Substitutions in a nanobody against a DUF427 domain-containing protein

The target is a DUF427 domain-containing protein from Aspergillaceae: MPRAQAKVGNHIIAETDSWKTVENNIYFPRTAIIDDSILQDSDRSTFCPWKGYASYWHLKVDGQTLENAVWYYREPYDAAADIKDHVAFCKSFVVLWFASGSEFLLYLTLYFGKTDSDKVEISHEP

The starting nanobody, numbered sequentially along its chain: QVQLVESGGGLVQAGGSLRLSCAASGRTSSITLMGWFRQAPGKEREFVAVVDVGSGRTDYAHSVKGRFTISRDNAKNTVYLQMNSLKPEDTAVYYCAVLGFDYRSGYQFYWGQGTQVTVSS

Co-folded model of the target and the binder:
Amino acid sequence: MPRAQAKVGNHIIAETDSWKTVENNIYFPRTAIIDDSILQDSDRSTFCPWKGYASYWHLKVDGQTLENAVWYYREPYDAAADIKDHVAFCKSFVVLWFASGSEFLLYLTLYFGKTDSDKVEISHEP
Amino acid sequence: QVQLVESGGGLVQAGGSLRLSCAASGRTSSITLMGWFRQAPGKEREFVAVVDVGSGRTDYAHSVKGRFTISRDNAKNTVYLQMNSLKPEDTAVYYCAVLGFDYRSGYQFYWGQGTQVTVSS
Repeated sequence: MPRAQAKVGNHIIAETDSWKTVENNIYFPRTAIIDDSILQDSDRSTFCPWKGYASYWHLKVDGQTLENAVWYYREPYDAAADIKDHVAFCKSFVVLWFASGSEFLLYLTLYFGKTDSDKVEISHEP
Repeated sequence: QVQLVESGGGLVQAGGSLRLSCAASGRTSSITLMGWFRQAPGKEREFVAVVDVGSGRTDYAHSVKGRFTISRDNAKNTVYLQMNSLKPEDTAVYYCAVLGFDYRSGYQFYWGQGTQVTVSS
């Protein structure tokens, strides 16, 4: 059974036995995406001085388009070489589940950490 | 919107058992995760247990594994926490929490009002 899964509602969109963590974002190997047909090219690009230029995909799930829900660094700078060929997911649309439970607890705390909040923080790569 | 009502808290001797219940109402078809958190005086709220509505997969905090069991019954909108072998360290306000998903607004986390559990030695 894979150690980590990424979900949109009840749909598992990625799974992997290994991942990277950078700035509280979990990066799955690019090959972890189960069905590439859900990915739609986006013209969005953002710049991080130490990681480089991020590219984005939209997700197409259940006939819905989740805009810019996936990002990745095509040619990361040396300081971020570890996340080359990896993808990260927008926390508004994608929840991660980990087999051990400890990474899931950390993810829940970072994602939904307020005790009385019913809102989801929208996270985009800076 | 989802509303949550906890019940089943109370005073119990160490080694005893309690069963917490949480009834969800409102837009319950959007619920993807149901779980329990707790907060002891002077401490941050901490994860206790969770169940994935779709798969039935569960997970637990290390401190409660083997003693607590989360379950959903056939009503699907009610989650339970069976707490066995209770210790004074389990004394806390227990909160039900659910994660809802909607394609328009994404994931939303909802909390109950909490129920007090007190474990005396």

Every complex described here is a computed model, and every outcome is a prediction rather than a measurement.

Trial 1 makes R57→K/Y107→R in the starting design, our initial reference, and predicted binding is reduced. In the reference, R57 of CDR2 lies against target W97 and hydrogen-bonds to the F98 backbone. Y107 of CDR3 covers target F93, V94 and V95 and bonds to the backbone of K7, G9 and S92. The variant cannot be placed reliably, so its contacts are unknown, but a charge may suit that hydrophobic patch poorly.

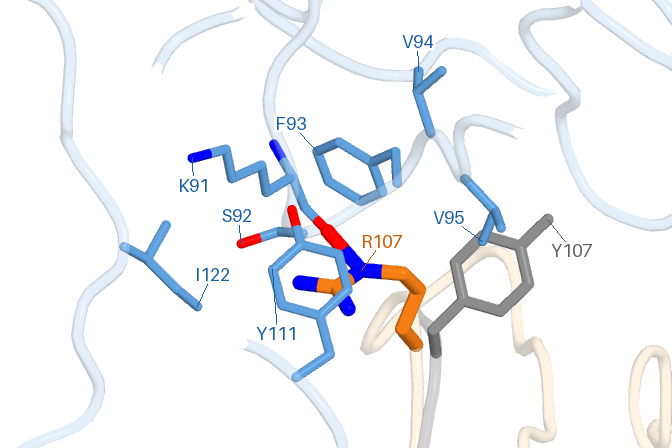
Binder Y107→R near target S92, F93, V94 and V95, with the old side chain gray, the new one orange and target residues blue. These views use one predicted model apiece and draw its polar contacts as dashes; only those that persist from model to model count as bonds in the text.

Trial 2, V50→Y/L99→F, also reduces predicted binding. V50 in CDR2 sits against target W97 and F104, and L99 in CDR3 meets target F112. Both substitutions bring rings up against aromatic residues, so crowding is plausible, although the model gives no dependable pose to confirm it.

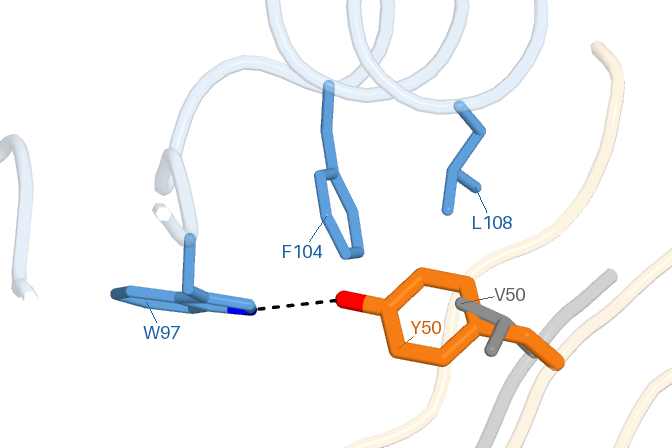
Binder V50→Y beside target W97, F104 and L108.

With Y103→L/Y107→V in trial 3, predicted binding is reduced. Y103 in CDR3 ordinarily reaches across target V8, V61, Q64 and L66 and hydrogen-bonds to D62. Both replacements are smaller than tyrosine and lack its hydroxyl. No convincing complex emerges, and the cost cannot be divided between them.

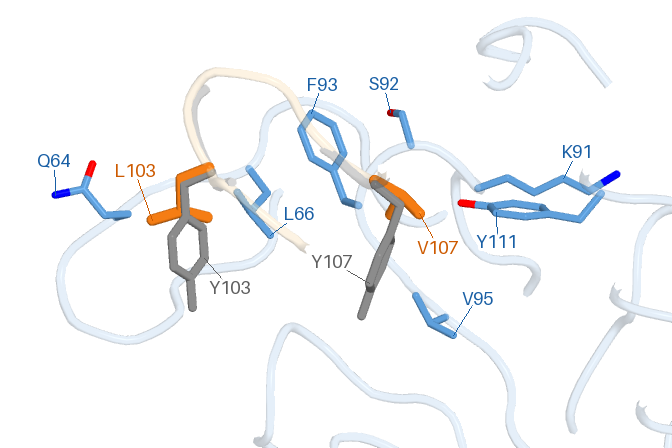
Binder Y103→L/Y107→V with target Q64, L66, F93 and V95.

Trial 4 combines G106→D/Y107→V, and predicted binding is reduced relative to the starting design. G106 in CDR3 only grazes target S92 and F93. Aspartate adds charge and restricts the loop's backbone, while valine shortens the neighboring side chain. Either could matter, since the variant's placement is uncertain.

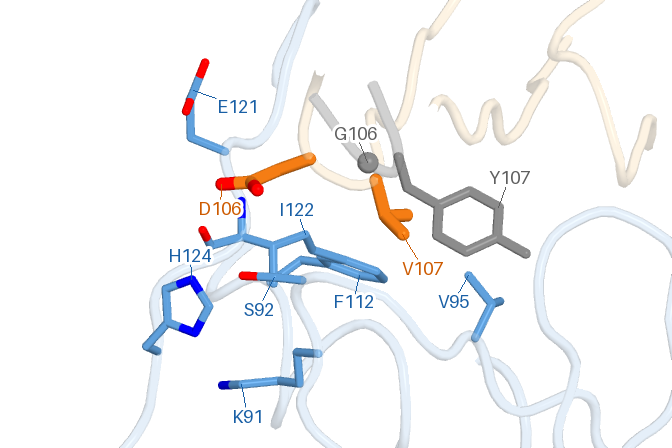
Binder G106→D/Y107→V with target K91, S92, V95 and F112.

Trial 5 makes R57→Y/Y107→L, and predicted binding is greatly improved. Y57 gives up arginine's bond to the target F98 backbone but lies against both W97 and F104, an aromatic surface that should suit a ring. L107 loses tyrosine's bonds to target K7 and G9, keeps the main-chain bond with S92, and nestles against S92, F93, V95 and L110.

The nanobody also shifts. Its L33 gains target L106 and its framework F37 gains target V120 and I122, while its F47 and L99 leave target L105 and F112, respectively. Neither substitution can be credited alone, and both go forward in the new reference.

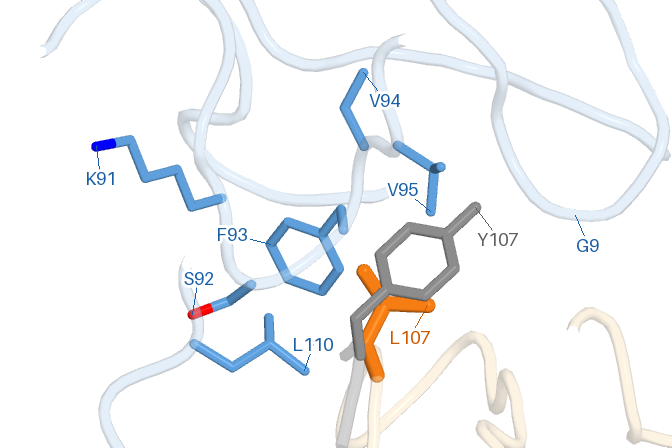
Binder Y107→L among target S92, F93, V95 and L110.

In trial 6, D52→Q/Y103→R, predicted binding is greatly reduced. D52 in CDR2 forms a salt bridge with target K7 and a hydrogen bond to W97, and neutral glutamine cannot supply that charge pairing. Arginine at 103 might seem a partner for target D62, but it replaces a tyrosine that already bonds there while resting on V61, Q64 and L66. Without a trustworthy pose for the variant, both explanations remain inferences.

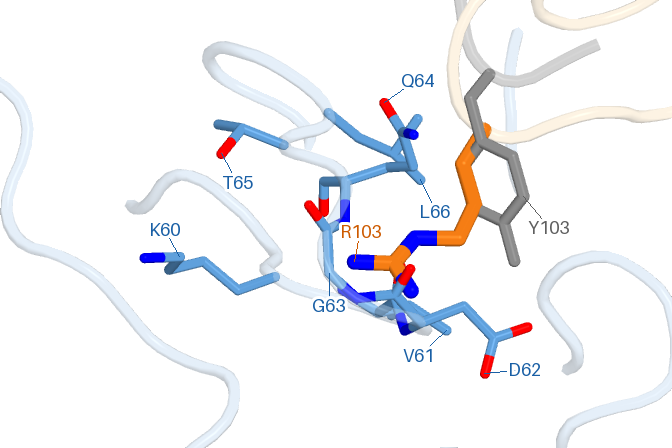
Binder Y103→R, laid onto the reference pose, near target V61, D62, Q64 and L66.

Trial 7 introduces T32→V/V50→I/G54→T/F109→P and improves predicted binding. In CDR1, T32 only brushes the target, whereas V32 rests on target G9 and bonds through its backbone to K7. In CDR2, I50 trades valine's contact with target L106 for the hydrophobic cluster of W97, F104, L108 and F112. T54 adds a small polar side chain where glycine scarcely makes contact, hydrogen-bonding to target K7 and N10 and touching I12. In CDR3, P109 keeps only target F112, giving up phenylalanine's contacts with L108, L110 and V120.

The pose moves again. Binder F37 exchanges target V120 and I122 for F112, binder F47 meets target L105 and L108, and binder L33 leaves target L106. The gain belongs to the whole set, which is carried into the new reference.

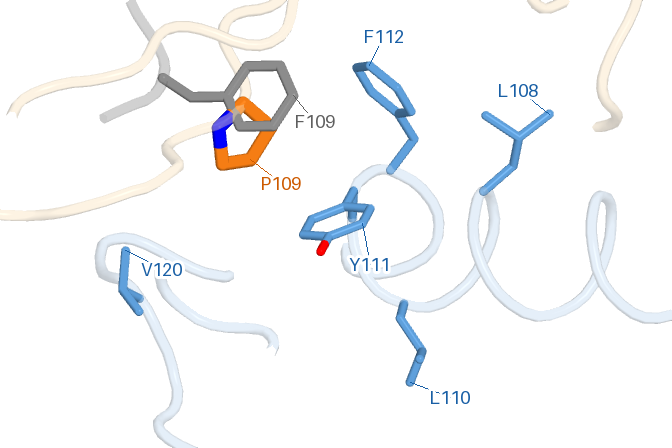
Binder F109→P with target L108, L110, F112 and V120.

Trial 8 tests T54→N/L99→G, and predicted binding is sharply reduced. N54 still touches target N10, but loses threonine's hydrogen bonds and its contact with K7 and I12. G99 hardly reaches target Y111 and F112, which leucine covers. Binder Q108 gains a backbone bond to target Y111, but the bond from binder V32 to target K7 goes, as does the packing of binder D59 and L107 against target W97 and S92. Both polar and hydrophobic losses probably contribute.

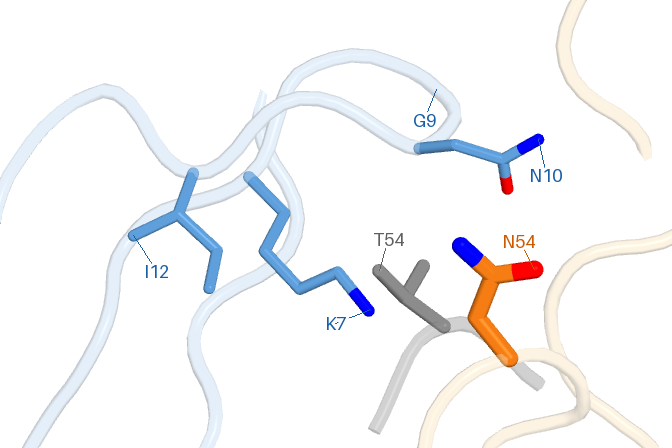
Binder T54→N beside target K7, G9, N10 and I12.

For V32→H/Y103→M, trial 9, predicted binding is again greatly reduced. Histidine may be too bulky where V32 approaches target K7 and G9, and flexible methionine lacks the flat face that Y103 presents to target V8, D62, Q64 and L66. The modelled complex is too uncertain to distinguish these possibilities.

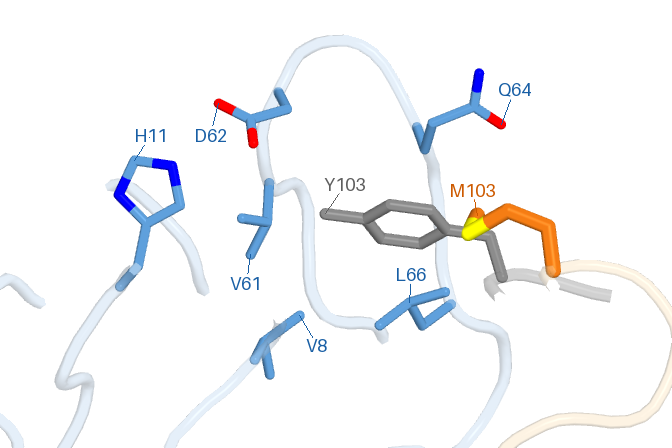
Binder Y103→M with target V8, V61, D62, Q64 and L66.

Trial 10 makes T54→V/Y57→F/T58→E/F101→R, with a large reduction in predicted binding. Valine removes the hydroxyl of T54, which bonds to target K7 and N10. Phenylalanine retains the ring of Y57, which meets target M1 and W97, and glutamate adds charge at a position that only skims W97. Arginine replaces F101, a CDR3 ring seated on target V8, G9 and F93. That nonpolar site looks unsuitable for a charge, but there is no reliable pose and no substitution is isolated.

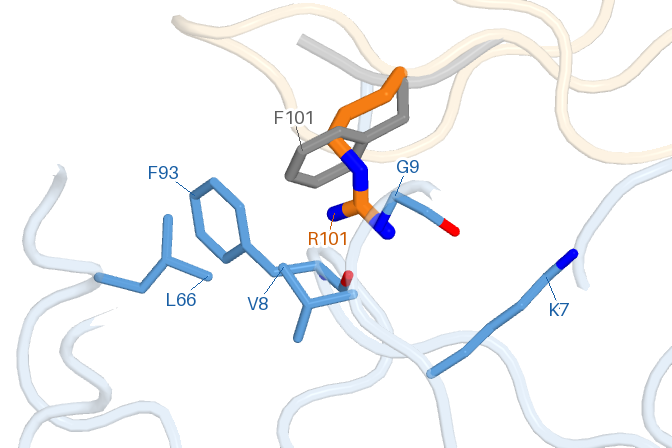
Binder F101→R, superposed on the reference pose, near target V8, G9 and F93.

Trial 11, L99→V/Y103→P, strongly reduces predicted binding. Valine has less reach than L99 toward target Y111 and F112. Proline removes the ring lying on target V8, D62, Q64 and L66 and could reshape CDR3. This is chemical reasoning only, as the variant finds no well-defined position on the target.

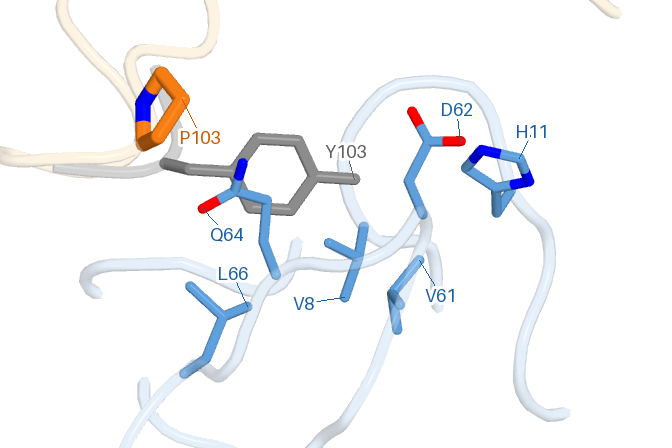
Binder Y103→P, laid onto the reference pose, with target V8, D62, Q64 and L66.

With L107→V/Q108→V in trial 12, predicted binding is reduced. V107 keeps all of leucine's partners, while its CDR3 neighbor V108 loses glutamine's contact with target K119. Farther away, binder Y103 gains a hydrogen bond to target D62, but target K7 loses its bond to binder V32 and its packing with T54, and binder I50 leaves target F112. The local contacts explain little, so the cost may lie in a subtly different seating.

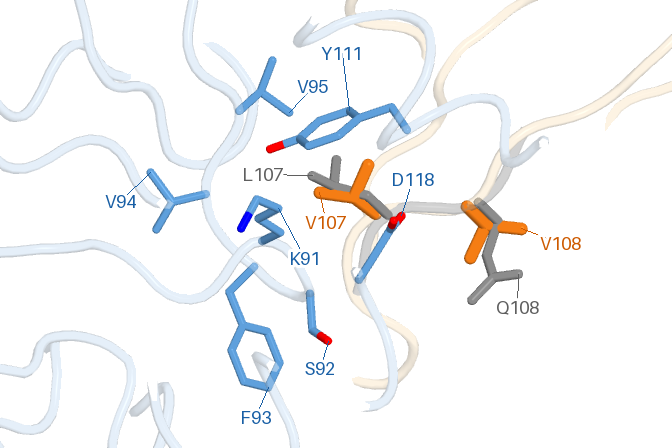
Binder L107→V/Q108→V beside target S92, F93, V95 and Y111.

Trial 13 pairs I50→V/L107→R, and predicted binding is greatly reduced. Returning to valine trims the side chain facing target W97, F104, L108 and F112. Arginine puts a charge where leucine meets target F93, V95 and Y111. As in trial 1, a variant with R107 cannot be placed with confidence, which suggests a mismatch, though each time another substitution comes with it.

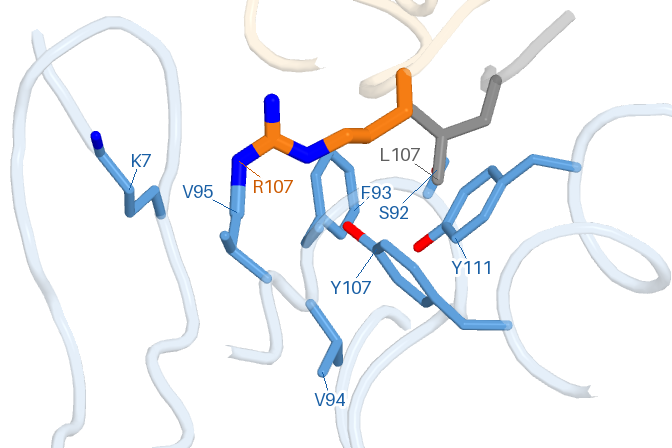
Binder L107→R among target S92, F93, V95 and Y111.

In trial 14, S105→V/L107→Y leaves predicted binding much reduced. Position 105 in CDR3 only grazes target F93 with either side chain. The restored Y107 recovers its bonds to the target K7 and G9 backbone and covers F93, V94, V95 and Y111, and binder P109 also gains target Y111. However, binder V32 and T54 both lose their hydrogen bonds to target K7. Tyrosine may compete with that arrangement, so that a locally well-connected residue costs the interface elsewhere.

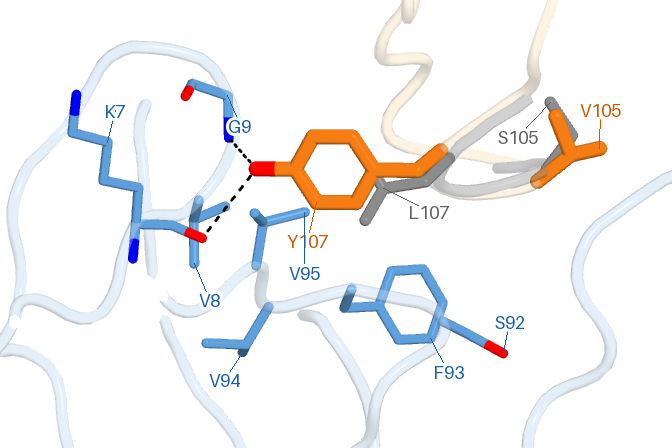
Binder S105→V/L107→Y with target K7, G9, F93 and V95.

Trial 15 makes D59→R/Q108→S, and predicted binding is improved over the trial 7 reference. D59 in CDR2 touches target W97 and F104. R59 keeps both, extends to target A99 and S100, and hydrogen-bonds to the backbone of F98 and G101, as suits a long side chain rich in donors. S108 gives up the contact with target K119, and binder Y103 regains its bond to target D62. The contacts point to arginine as the likelier contributor, though it is not tested alone. This variant becomes the reference.

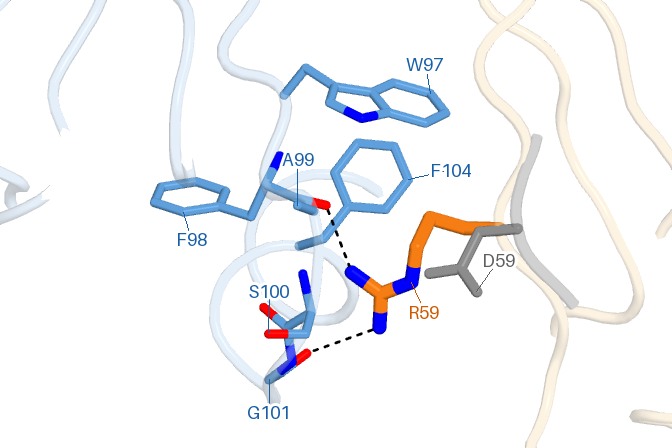
Binder D59→R alongside target W97, F98, A99, S100, G101 and F104.

Trial 16, Y57→P/R59→Q, reduces predicted binding. P57 retains target W97 but loses M1. Q59 still touches target W97 and F104 and bonds to the backbone of F98 and A99, but no longer reaches S100 or G101. The bond between binder V32 and target K7 also disappears. The shorter side chains seem to cover this surface less fully.

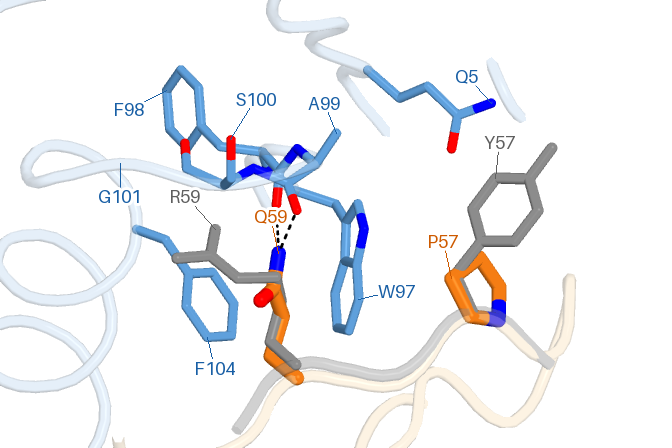
Binder Y57→P/R59→Q with target W97, F98, A99 and F104.

With T58→I/R59→A in trial 17, predicted binding is reduced. A59 keeps target W97 and F104 but cannot make arginine's hydrogen bonds. Where T58 only skims target W97, I58 forms a main-chain bond with target S123 and touches E125. Binder F47, Y57 and Y60 also pick up target V120, H124 and E121, respectively. These new contacts with the target's C-terminal stretch apparently do not make up for the loss along F98 to G101.

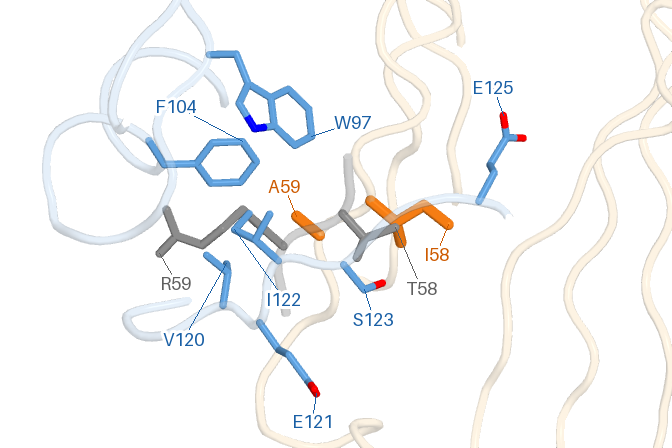
Binder T58→I/R59→A with target W97, F104, S123 and E125.

The best design overall is that of trial 15, with predicted binding greatly improved over the start and a confidently modelled interface. It carries T32→V/V50→I/G54→T/R57→Y/D59→R/Y107→L/Q108→S/F109→P.

Its sequence is: QVQLVESGGGLVQAGGSLRLSCAASGRTSSIVLMGWFRQAPGKEREFVAIVDVTSGYTRYAHSVKGRFTISRDNAKNTVYLQMNSLKPEDTAVYYCAVLGFDYRSGLSPYWGQGTQVTVSS

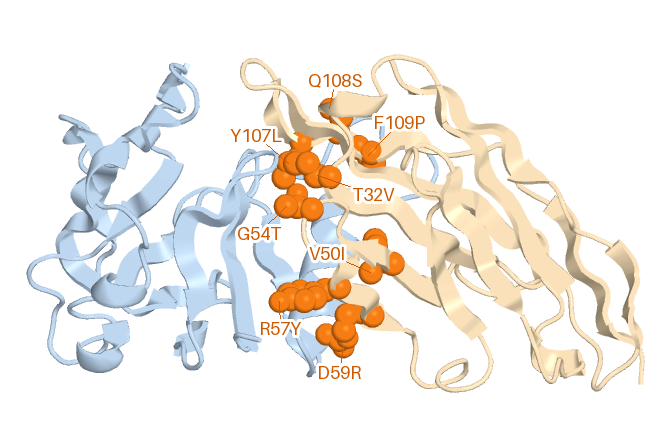
The whole final complex, with the target pale blue, the binder pale orange and side chains that differ from the start shown as orange spheres.

The predictions favor a binder that covers target W97 and the helical residues F104, L105, L108, Y111 and F112 with hydrophobic side chains. Binder L33, I50, Y57, L99 and P109 do this, supported by framework F37, F47 and W111. In CDR3 they favor aromatic rings at 101 and 103, facing target V8, G9 and F93 and the V61 to L66 segment. At binder 107 they favor leucine, which sits on target F93, V95 and Y111 while its backbone pairs with S92.

The favored polar contacts center on target K7, held by the charge of binder D52, the small hydroxyl-bearing T54 and the backbone of V32. That backbone bond is lost in several variants with reduced predicted binding. At binder 59, a long donor such as arginine suits the backbone of target F98 and G101.

Because substitutions always come in groups here, the preferences at single positions are inferences. With that limit, the predictions argue against removing the rings at binder 101 and 103, shortening R59 or L99, replacing D52 or T54, or putting rings at 32, 50 or 99. They also disfavor arginine or valine at 107, and tyrosine there once binder V32 and T54 engage target K7.